Interviewer: An arginine stands beside a patch of hydrophobic side chains at this site on our target, a PhoH-like protein.

The target sequence is: MRHSNRQARQDRRKDKFSAGRQVTPKAEPELKKPITPKGRFQKDLLNAIHQHQAVFVNAPAGTGKTFVVMSTAIDWLKQGKIDKIILSRPTVGMGNSIGLLPGTIREKFEPFLAALVQVVKDRYGHGFYETQLGCGNIEFVPLEYVRGRSFENAVVIVDEFQNTDIETAYTIMTRTGEGSKLYCLGDISQNDMKSRETGLNWAIEFIDRHELFDFADYVEGTSDDIVRSDLCKAVVKAREKDLEG

The starting minibinder, 92 residues long, is: GRLPAAERLVLAYRYFSQIDLLARYSGEDPEEVIRRAGEVIERASSQAEVSRYLLEQAQSILARRGARLSEDQREALRAIIGFQRREIAESQ

Structure prediction before any mutation:
Amino acid sequence: MRHSNRQARQDRRKDKFSAGRQVTPKAEPELKKPITPKGRFQKDLLNAIHQHQAVFVNAPAGTGKTFVVMSTAIDWLKQGKIDKIILSRPTVGMGNSIGLLPGTIREKFEPFLAALVQVVKDRYGHGFYETQLGCGNIEFVPLEYVRGRSFENAVVIVDEFQNTDIETAYTIMTRTGEGSKLYCLGDISQNDMKSRETGLNWAIEFIDRHELFDFADYVEGTSDDIVRSDLCKAVVKAREKDLEG
Amino acid sequence: GRLPAAERLVLAYRYFSQIDLLARYSGEDPEEVIRRAGEVIERASSQAEVSRYLLEQAQSILARRGARLSEDQREALRAIIGFQRREIAESQ
């Protein structure tokens, strides 16, 4: 009954090409279970990003702010609810047009966005991440060059937002178009700017002062919200007490 | 003539992740792959010229190294091919 077996010698390359690659072959992509927030900060953040077009986050490392935002954004991308994720951060010295070769941009960006990128890799694998880069669904943009763009049907995630000025924060808020969302993540205590007032603390006070809660929200966390590990939380809290005394 | 500097900069931003993938999958020195792509962008007279170069690089890597790459890596190369075909079509 059995025909001559197609041996293991069958060229995988031929099989791939002959099958014809399709966007929706075989089966629907399997979606990951929605994240379950760990504690009040993550719950508030998750609620804010589901209810508001723009959310500004001021919280220490280890609170899960990157995990909550990026996991939700990548699930939306996978579900087809958005077309693109734009990852950005403020940069110093980027913007020299002659020095912006592709390798130079990568050297300045990917390492500084590694936490966001790692959430994608951990949730859906390295191959998924590289495919999304290849098809343009995940894009890295220097924040200083976002000023001339309008974002449609995208999630824009800006890391290290405490390192922006007010003009930058205002400009990025005005470039968020219909169907797009803006999530600005930072820790005001990590301010590398020479000015006391950063785009992050300005945006939070601006939203509050002008009662812009129909469109935007802010979420704040402290060392009490750290969930990385019991050891991490204990050490950070202990150091905070030492610094008080 | 060649594209204005601002437009060449935009192309560098739009395509740097794909150039990085090509460099990683090429089997060549990654720095040399990146340098050559940068020169193509610097000298380009159109966006379609850059897109055809990147398209051809992805096709070449698949043909030369497809059996040595993982399925995920081949899929990423096919995604680059699809993206760059659309970029060429939209430049018409």

How should we read the comparisons?

Designer: Both the structures and the verdicts on binding are computed, with no experiment behind them. Each mutant is made from, and compared with, the best design so far, called the reference. Mutations are always in the binder, and the partners they touch belong to the target.

Interviewer: Take D to Y at position 20. The aspartate forms a salt bridge with that arginine, R106, but lies near the like charge of E110.

Designer: The mutation is predicted to be neutral and is not kept. Y20 still touches R106, and in a shifted pose binder E31 takes over the salt bridge, which may offset the loss.

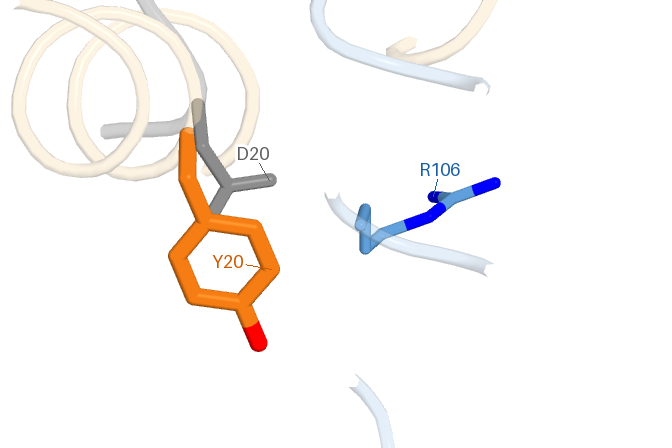
D to Y at position 20 beside target R106, with the old side chain gray, the new one orange and target residues blue. Throughout, dashed lines are the polar contacts of just the one model drawn; the discussion ignores those that don't recur across predictions.

Interviewer: What about L to I at position 9 with F to P at position 16? L9 grazes Y145, while F16 rests against I105, R106 and F140.

Designer: The modelled interface deteriorates sharply, leaving no reliable pose. Proline probably disrupts the binder's first helix as well as removing the ring, though the mutations aren't separated.

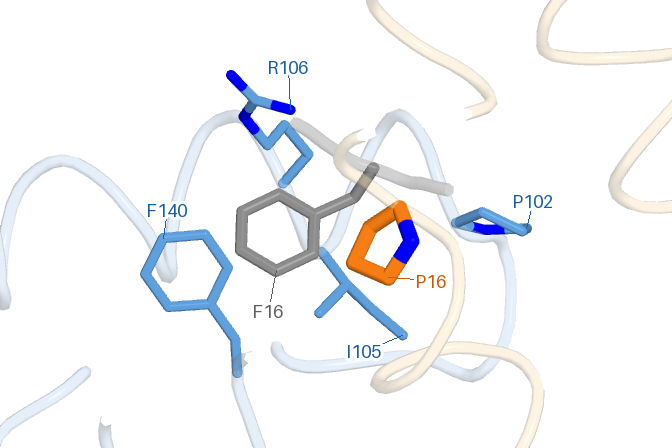
F to P at position 16, with target P102, I105, R106 and F140.

Interviewer: And F to Q at position 16, with S to W at position 17, where serine touches L133?

Designer: This mutant is predicted to bind far more weakly, and it cannot be placed with confidence. Glutamine may suit the hydrophobic patch poorly, tryptophan may be too large, or both.

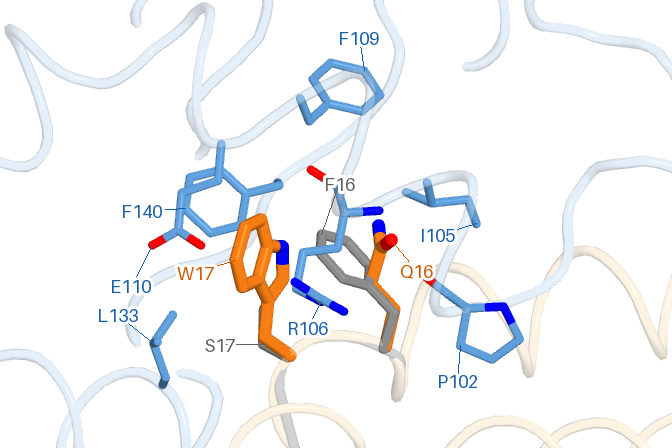
F to Q at position 16 and S to W at position 17, overlaid on the reference pose near target I105, L133 and F140.

Interviewer: Consider L to M at position 9, near Y145, and A to K at position 76, where alanine in the fourth helix meets E130.

Designer: Together they are predicted to weaken binding greatly. M9 reaches I98 and K76 forms a salt bridge with E130, while the pose shifts and binder D72 leaves target G127. Those contacts don't readily explain so large a drop.

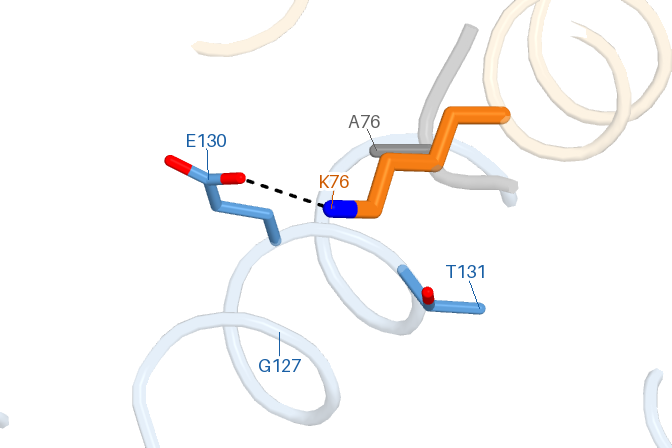
A to K at position 76, with target G127, E130 and T131.

Interviewer: How about Y to F at position 13 and R to D at position 78? Y13 lies against I105, P142 and Y145; R78 has no consistent partner.

Designer: The modelled interface deteriorates. In a shifted pose, F13 still finds M94, I105, F109 and P142. The missing hydroxyl could matter, but so could the charge reversal within the binder.

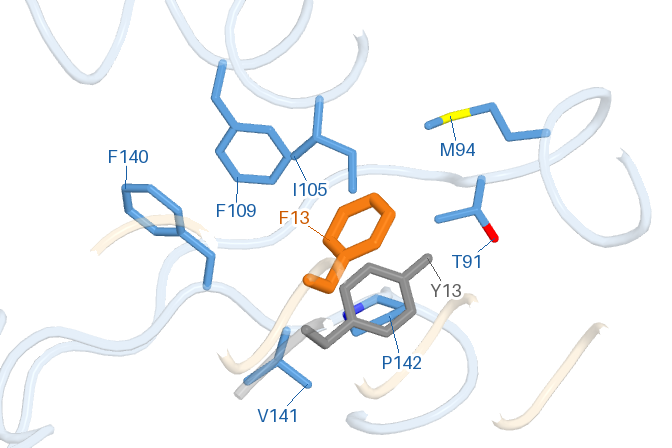
Y to F at position 13, with target M94, I105, F109 and P142.

Interviewer: Suppose we pair F to S at position 16 with Q to D at position 18. Q18 hydrogen-bonds to the backbone of G134.

Designer: That is predicted to be strongly deleterious, and no dependable pose emerges. Serine cannot fill the ring's space, and aspartate is shorter than glutamine and lacks its hydrogen-bond donor. Either could contribute.

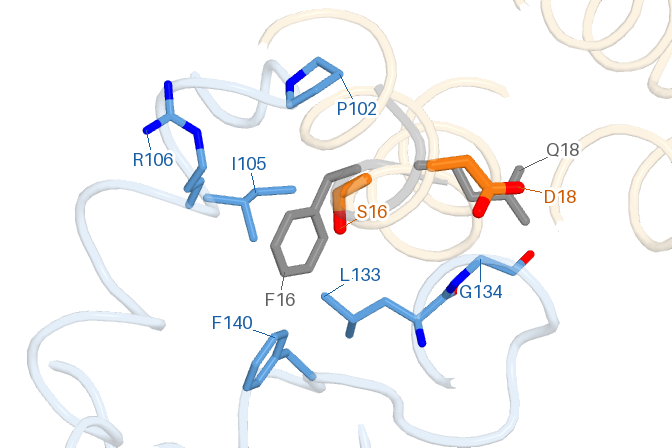
F to S at position 16 and Q to D at position 18, overlaid on the reference pose near target I105, G134 and F140.

Interviewer: What of Y to K at position 13 and F to D at position 16? Both rings touch I105.

Designer: Much weaker binding is predicted, with no trustworthy placement. Burying charges against a hydrophobic surface is probably costly.

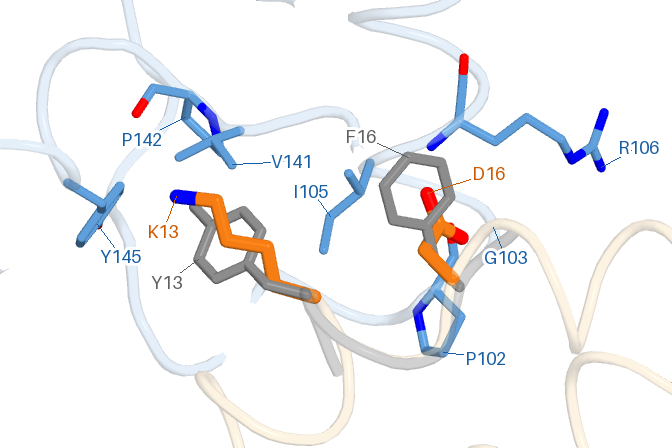
Y to K at position 13 and F to D at position 16, overlaid on the reference pose near target I105, R106 and P142.

Interviewer: And F to A at position 16 with A to T at position 79, where alanine sits against G134 and C135?

Designer: The modelled interface deteriorates severely, and the pose is uncertain. Losing the ring probably leaves a gap, while threonine may crowd a close approach.

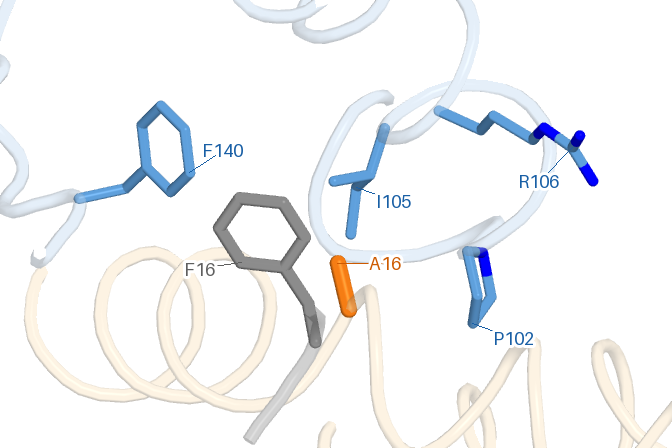
F to A at position 16, with target P102, I105, R106 and F140.

Interviewer: What does L to F at position 9 do? The leucine brushes Y145.

Designer: It is predicted to strengthen binding, and this mutant becomes the reference. F9 contacts T91, M94 and L100, so the larger side chain seems to fill space that leucine leaves open. As the pose shifts, binder Y13 gains M94 and V141, and binder R14 pairs with E139.

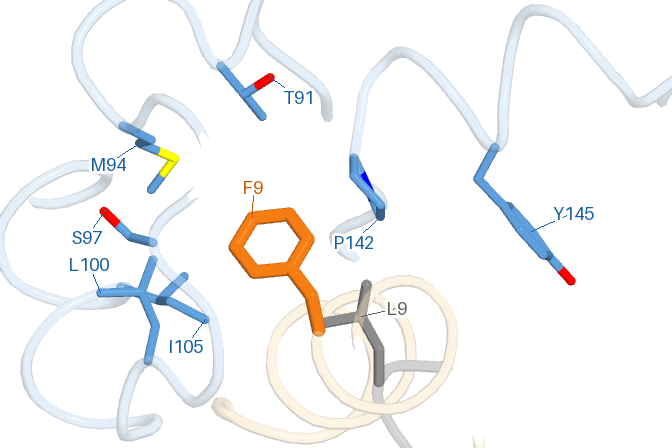
L to F at position 9, with target T91, M94, L100 and Y145.

Interviewer: Now P to S at position 4, a loop residue without a steady partner, and S to T at position 17, which here touches L133 and F140.

Designer: The mutant is predicted to bind more tightly, so both mutations carry forward. S4 makes no lasting contact and T17 keeps the same partners, perhaps fitting more snugly with its extra methyl group. Binder F9 gains S97, A12 gains P102, and Y13 hydrogen-bonds to the V141 backbone. Neither mutation can take sole credit.

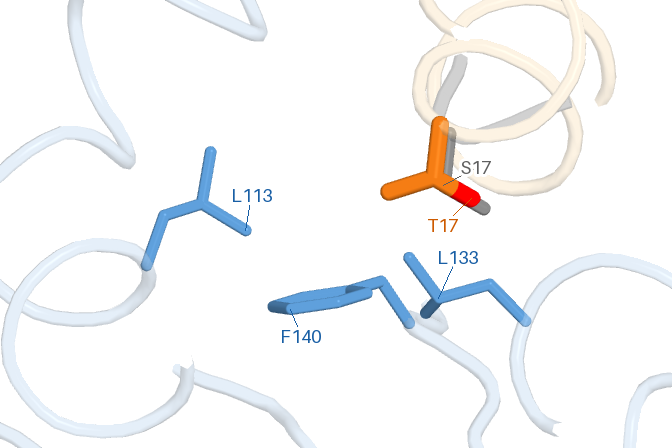
S to T at position 17, with target L113, L133 and F140.

Interviewer: What about A to Q at position 5 with F to P at position 16? A5 skims I98 and G99; F16 now touches P102, I105, R106, F109, L113 and F140.

Designer: The pair is predicted to weaken binding drastically, with no credible pose. Proline is again the likelier culprit, although its effect isn't isolated.

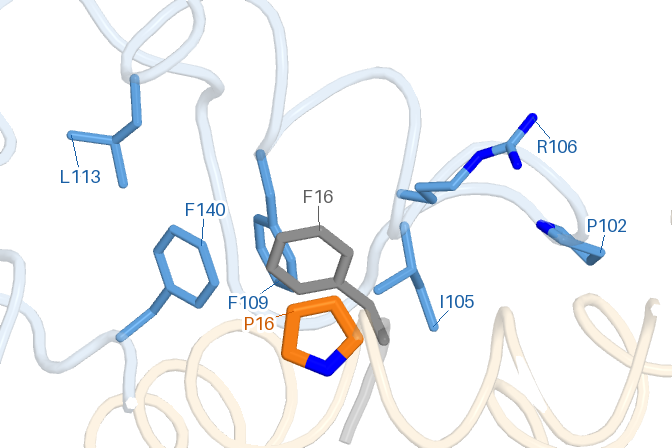
F to P at position 16, with target I105, F109, L113 and F140.

Interviewer: And F to Y at position 9, where the ring currently meets S97, I98, I105 and P142?

Designer: That is predicted to be deleterious. Y9 settles against M94, L100 and P142, while binder A12 loses P102 and Y13 loses its hydrogen bond to V141. The added hydroxyl may be awkward in this largely nonpolar spot.

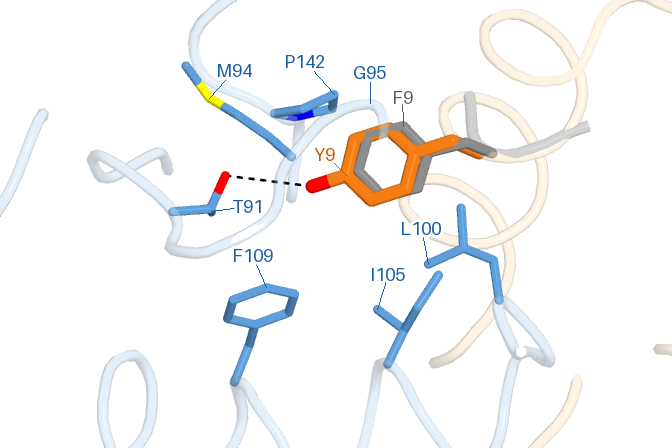
F to Y at position 9, with target M94, L100, I105 and P142.

Interviewer: Take A to H at position 76, the alanine against E130.

Designer: The modelled interface deteriorates greatly. H76 hydrogen-bonds to T131 and the G127 backbone, but binder Y25, D72 and E75 lose their packing against target E130, G127 and T131, respectively. As with lysine, bulk here may disturb the surrounding fit more than new polar contacts can repay.

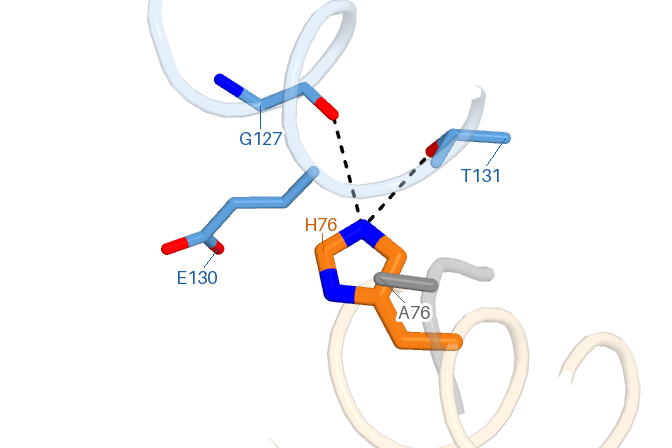
A to H at position 76, with target G127, E130 and T131.

Interviewer: How does F to Q at position 16 fare with F to R at position 83? F83 lies over C135 and G136.

Designer: This mutant is predicted to bind much more weakly, and its placement is unresolved. Two aromatic contacts give way to polar side chains, so the blame may be shared.

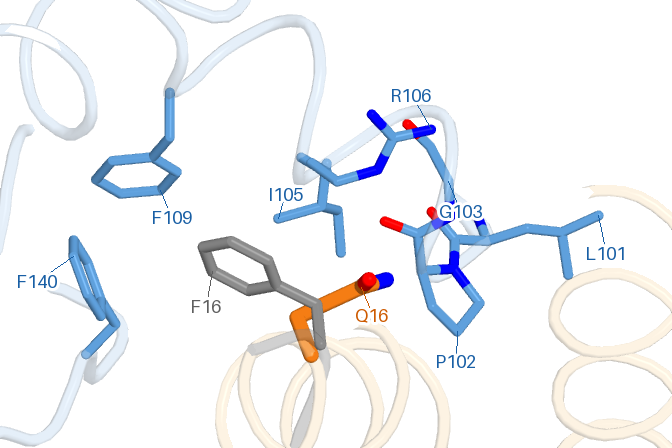
F to Q at position 16, overlaid on the reference pose near target I105, R106, F109 and F140.

Interviewer: Consider L to Q at position 21 and A to E at position 89. L21 leans on E130; A89 has no regular partner.

Designer: The modelled interface improves, and both join the reference. Q21 hydrogen-bonds to the side chain and backbone of E130, while E89 remains unengaged. Some contacts lapse, including binder Y13's hydrogen bond to V141. An amide plausibly suits the glutamate better than leucine does, though E89 may contribute.

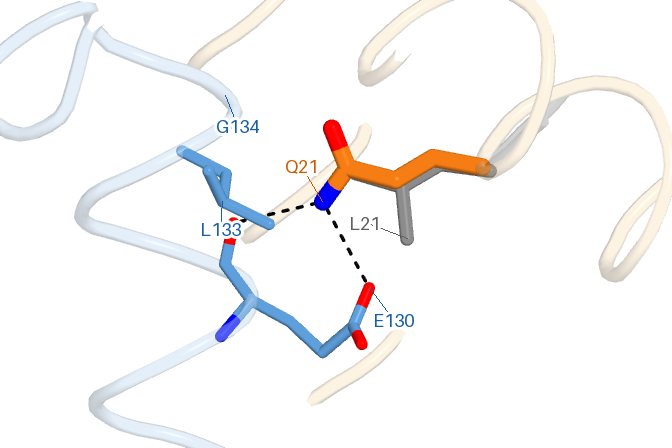
L to Q at position 21, with target E130, L133 and G134.

Interviewer: What about G to A at position 38, lightly touching L101 and P102, with F to R at position 83, over C135 and G136?

Designer: The combination is predicted to be highly deleterious and yields no convincing pose. A methyl group might crowd the second helix's approach to the target, or losing the ring might be responsible.

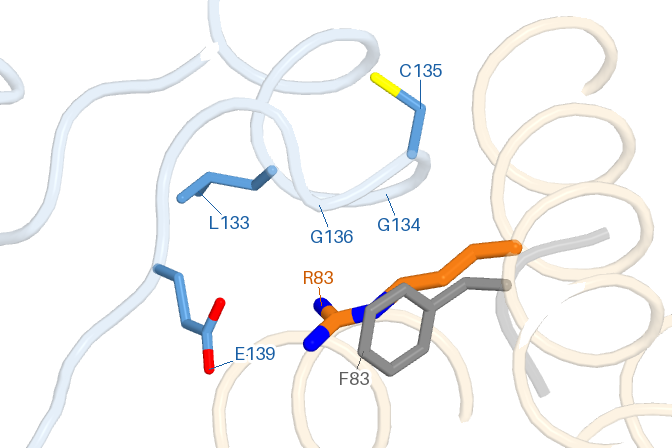
F to R at position 83, with target C135, G136 and E139.

Interviewer: And Y to H at position 13, also with F to R at position 83? Y13 now hydrogen-bonds to the R89 backbone and touches M94, F109, F140, V141 and P142.

Designer: They are predicted to weaken binding greatly. The smaller H13 touches I105, F109 and P142 but lacks that hydrogen bond. R83 keeps the old partners and adds a salt bridge with E139, which apparently cannot make up for replacing the two larger rings.

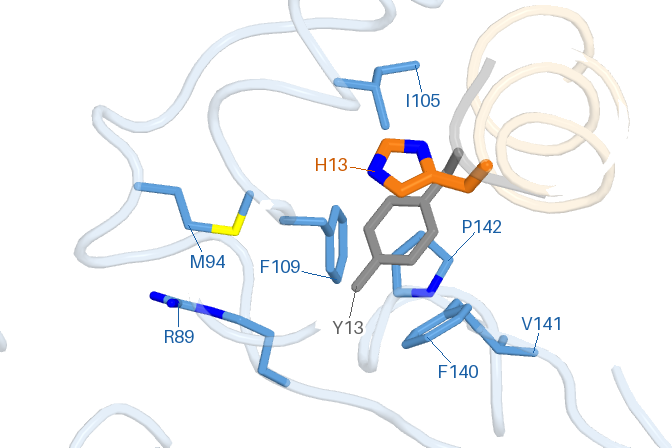
Y to H at position 13, with target R89, I105, F109 and P142.

Interviewer: Which design comes out best?

Designer: The one combining P to S at position 4, L to F at position 9, S to T at position 17, L to Q at position 21 and A to E at position 89. Its modelled interface is confident, and it is predicted to bind far more tightly than the start.

Its sequence is: GRLSAAERFVLAYRYFTQIDQLARYSGEDPEEVIRRAGEVIERASSQAEVSRYLLEQAQSILARRGARLSEDQREALRAIIGFQRREIEESQ

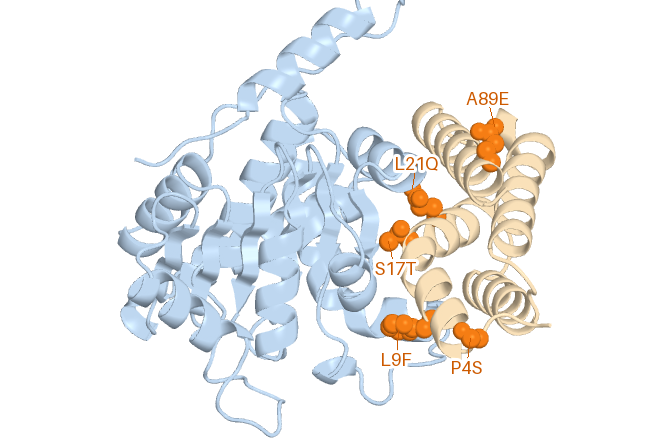
The final complex, with the target pale blue, the binder pale orange and side chains that differ from the start as orange spheres.

Interviewer: So what does this target want from a binder?

Designer: The predictions favor an aromatic face on the first helix: F9 against target T91, L100 and I105, Y13 against M94, F109 and P142, and F16 against I105, L113 and F140. Position 9 has the cleanest evidence, with phenylalanine beating both leucine and tyrosine. Every mutant lacking F16 loses a reliable pose, though each carries another mutation.

Around that core, they favor a compact threonine at position 17 and a polar rim. Binder D20 and E31 pair with target R106, binder R14 with target E139, and binder Q21, R24 and Y25 engage target E130. On the fourth helix, small A76 and A79 sit close to the target, and F83 covers its C135 and G136.

The predictions argue against bulk at position 76 and, from paired mutations only, against proline in the first helix or small or strongly polar replacements for the interface rings. An extra salt bridge or hydrogen bond is not expected to help if it costs the surrounding fit.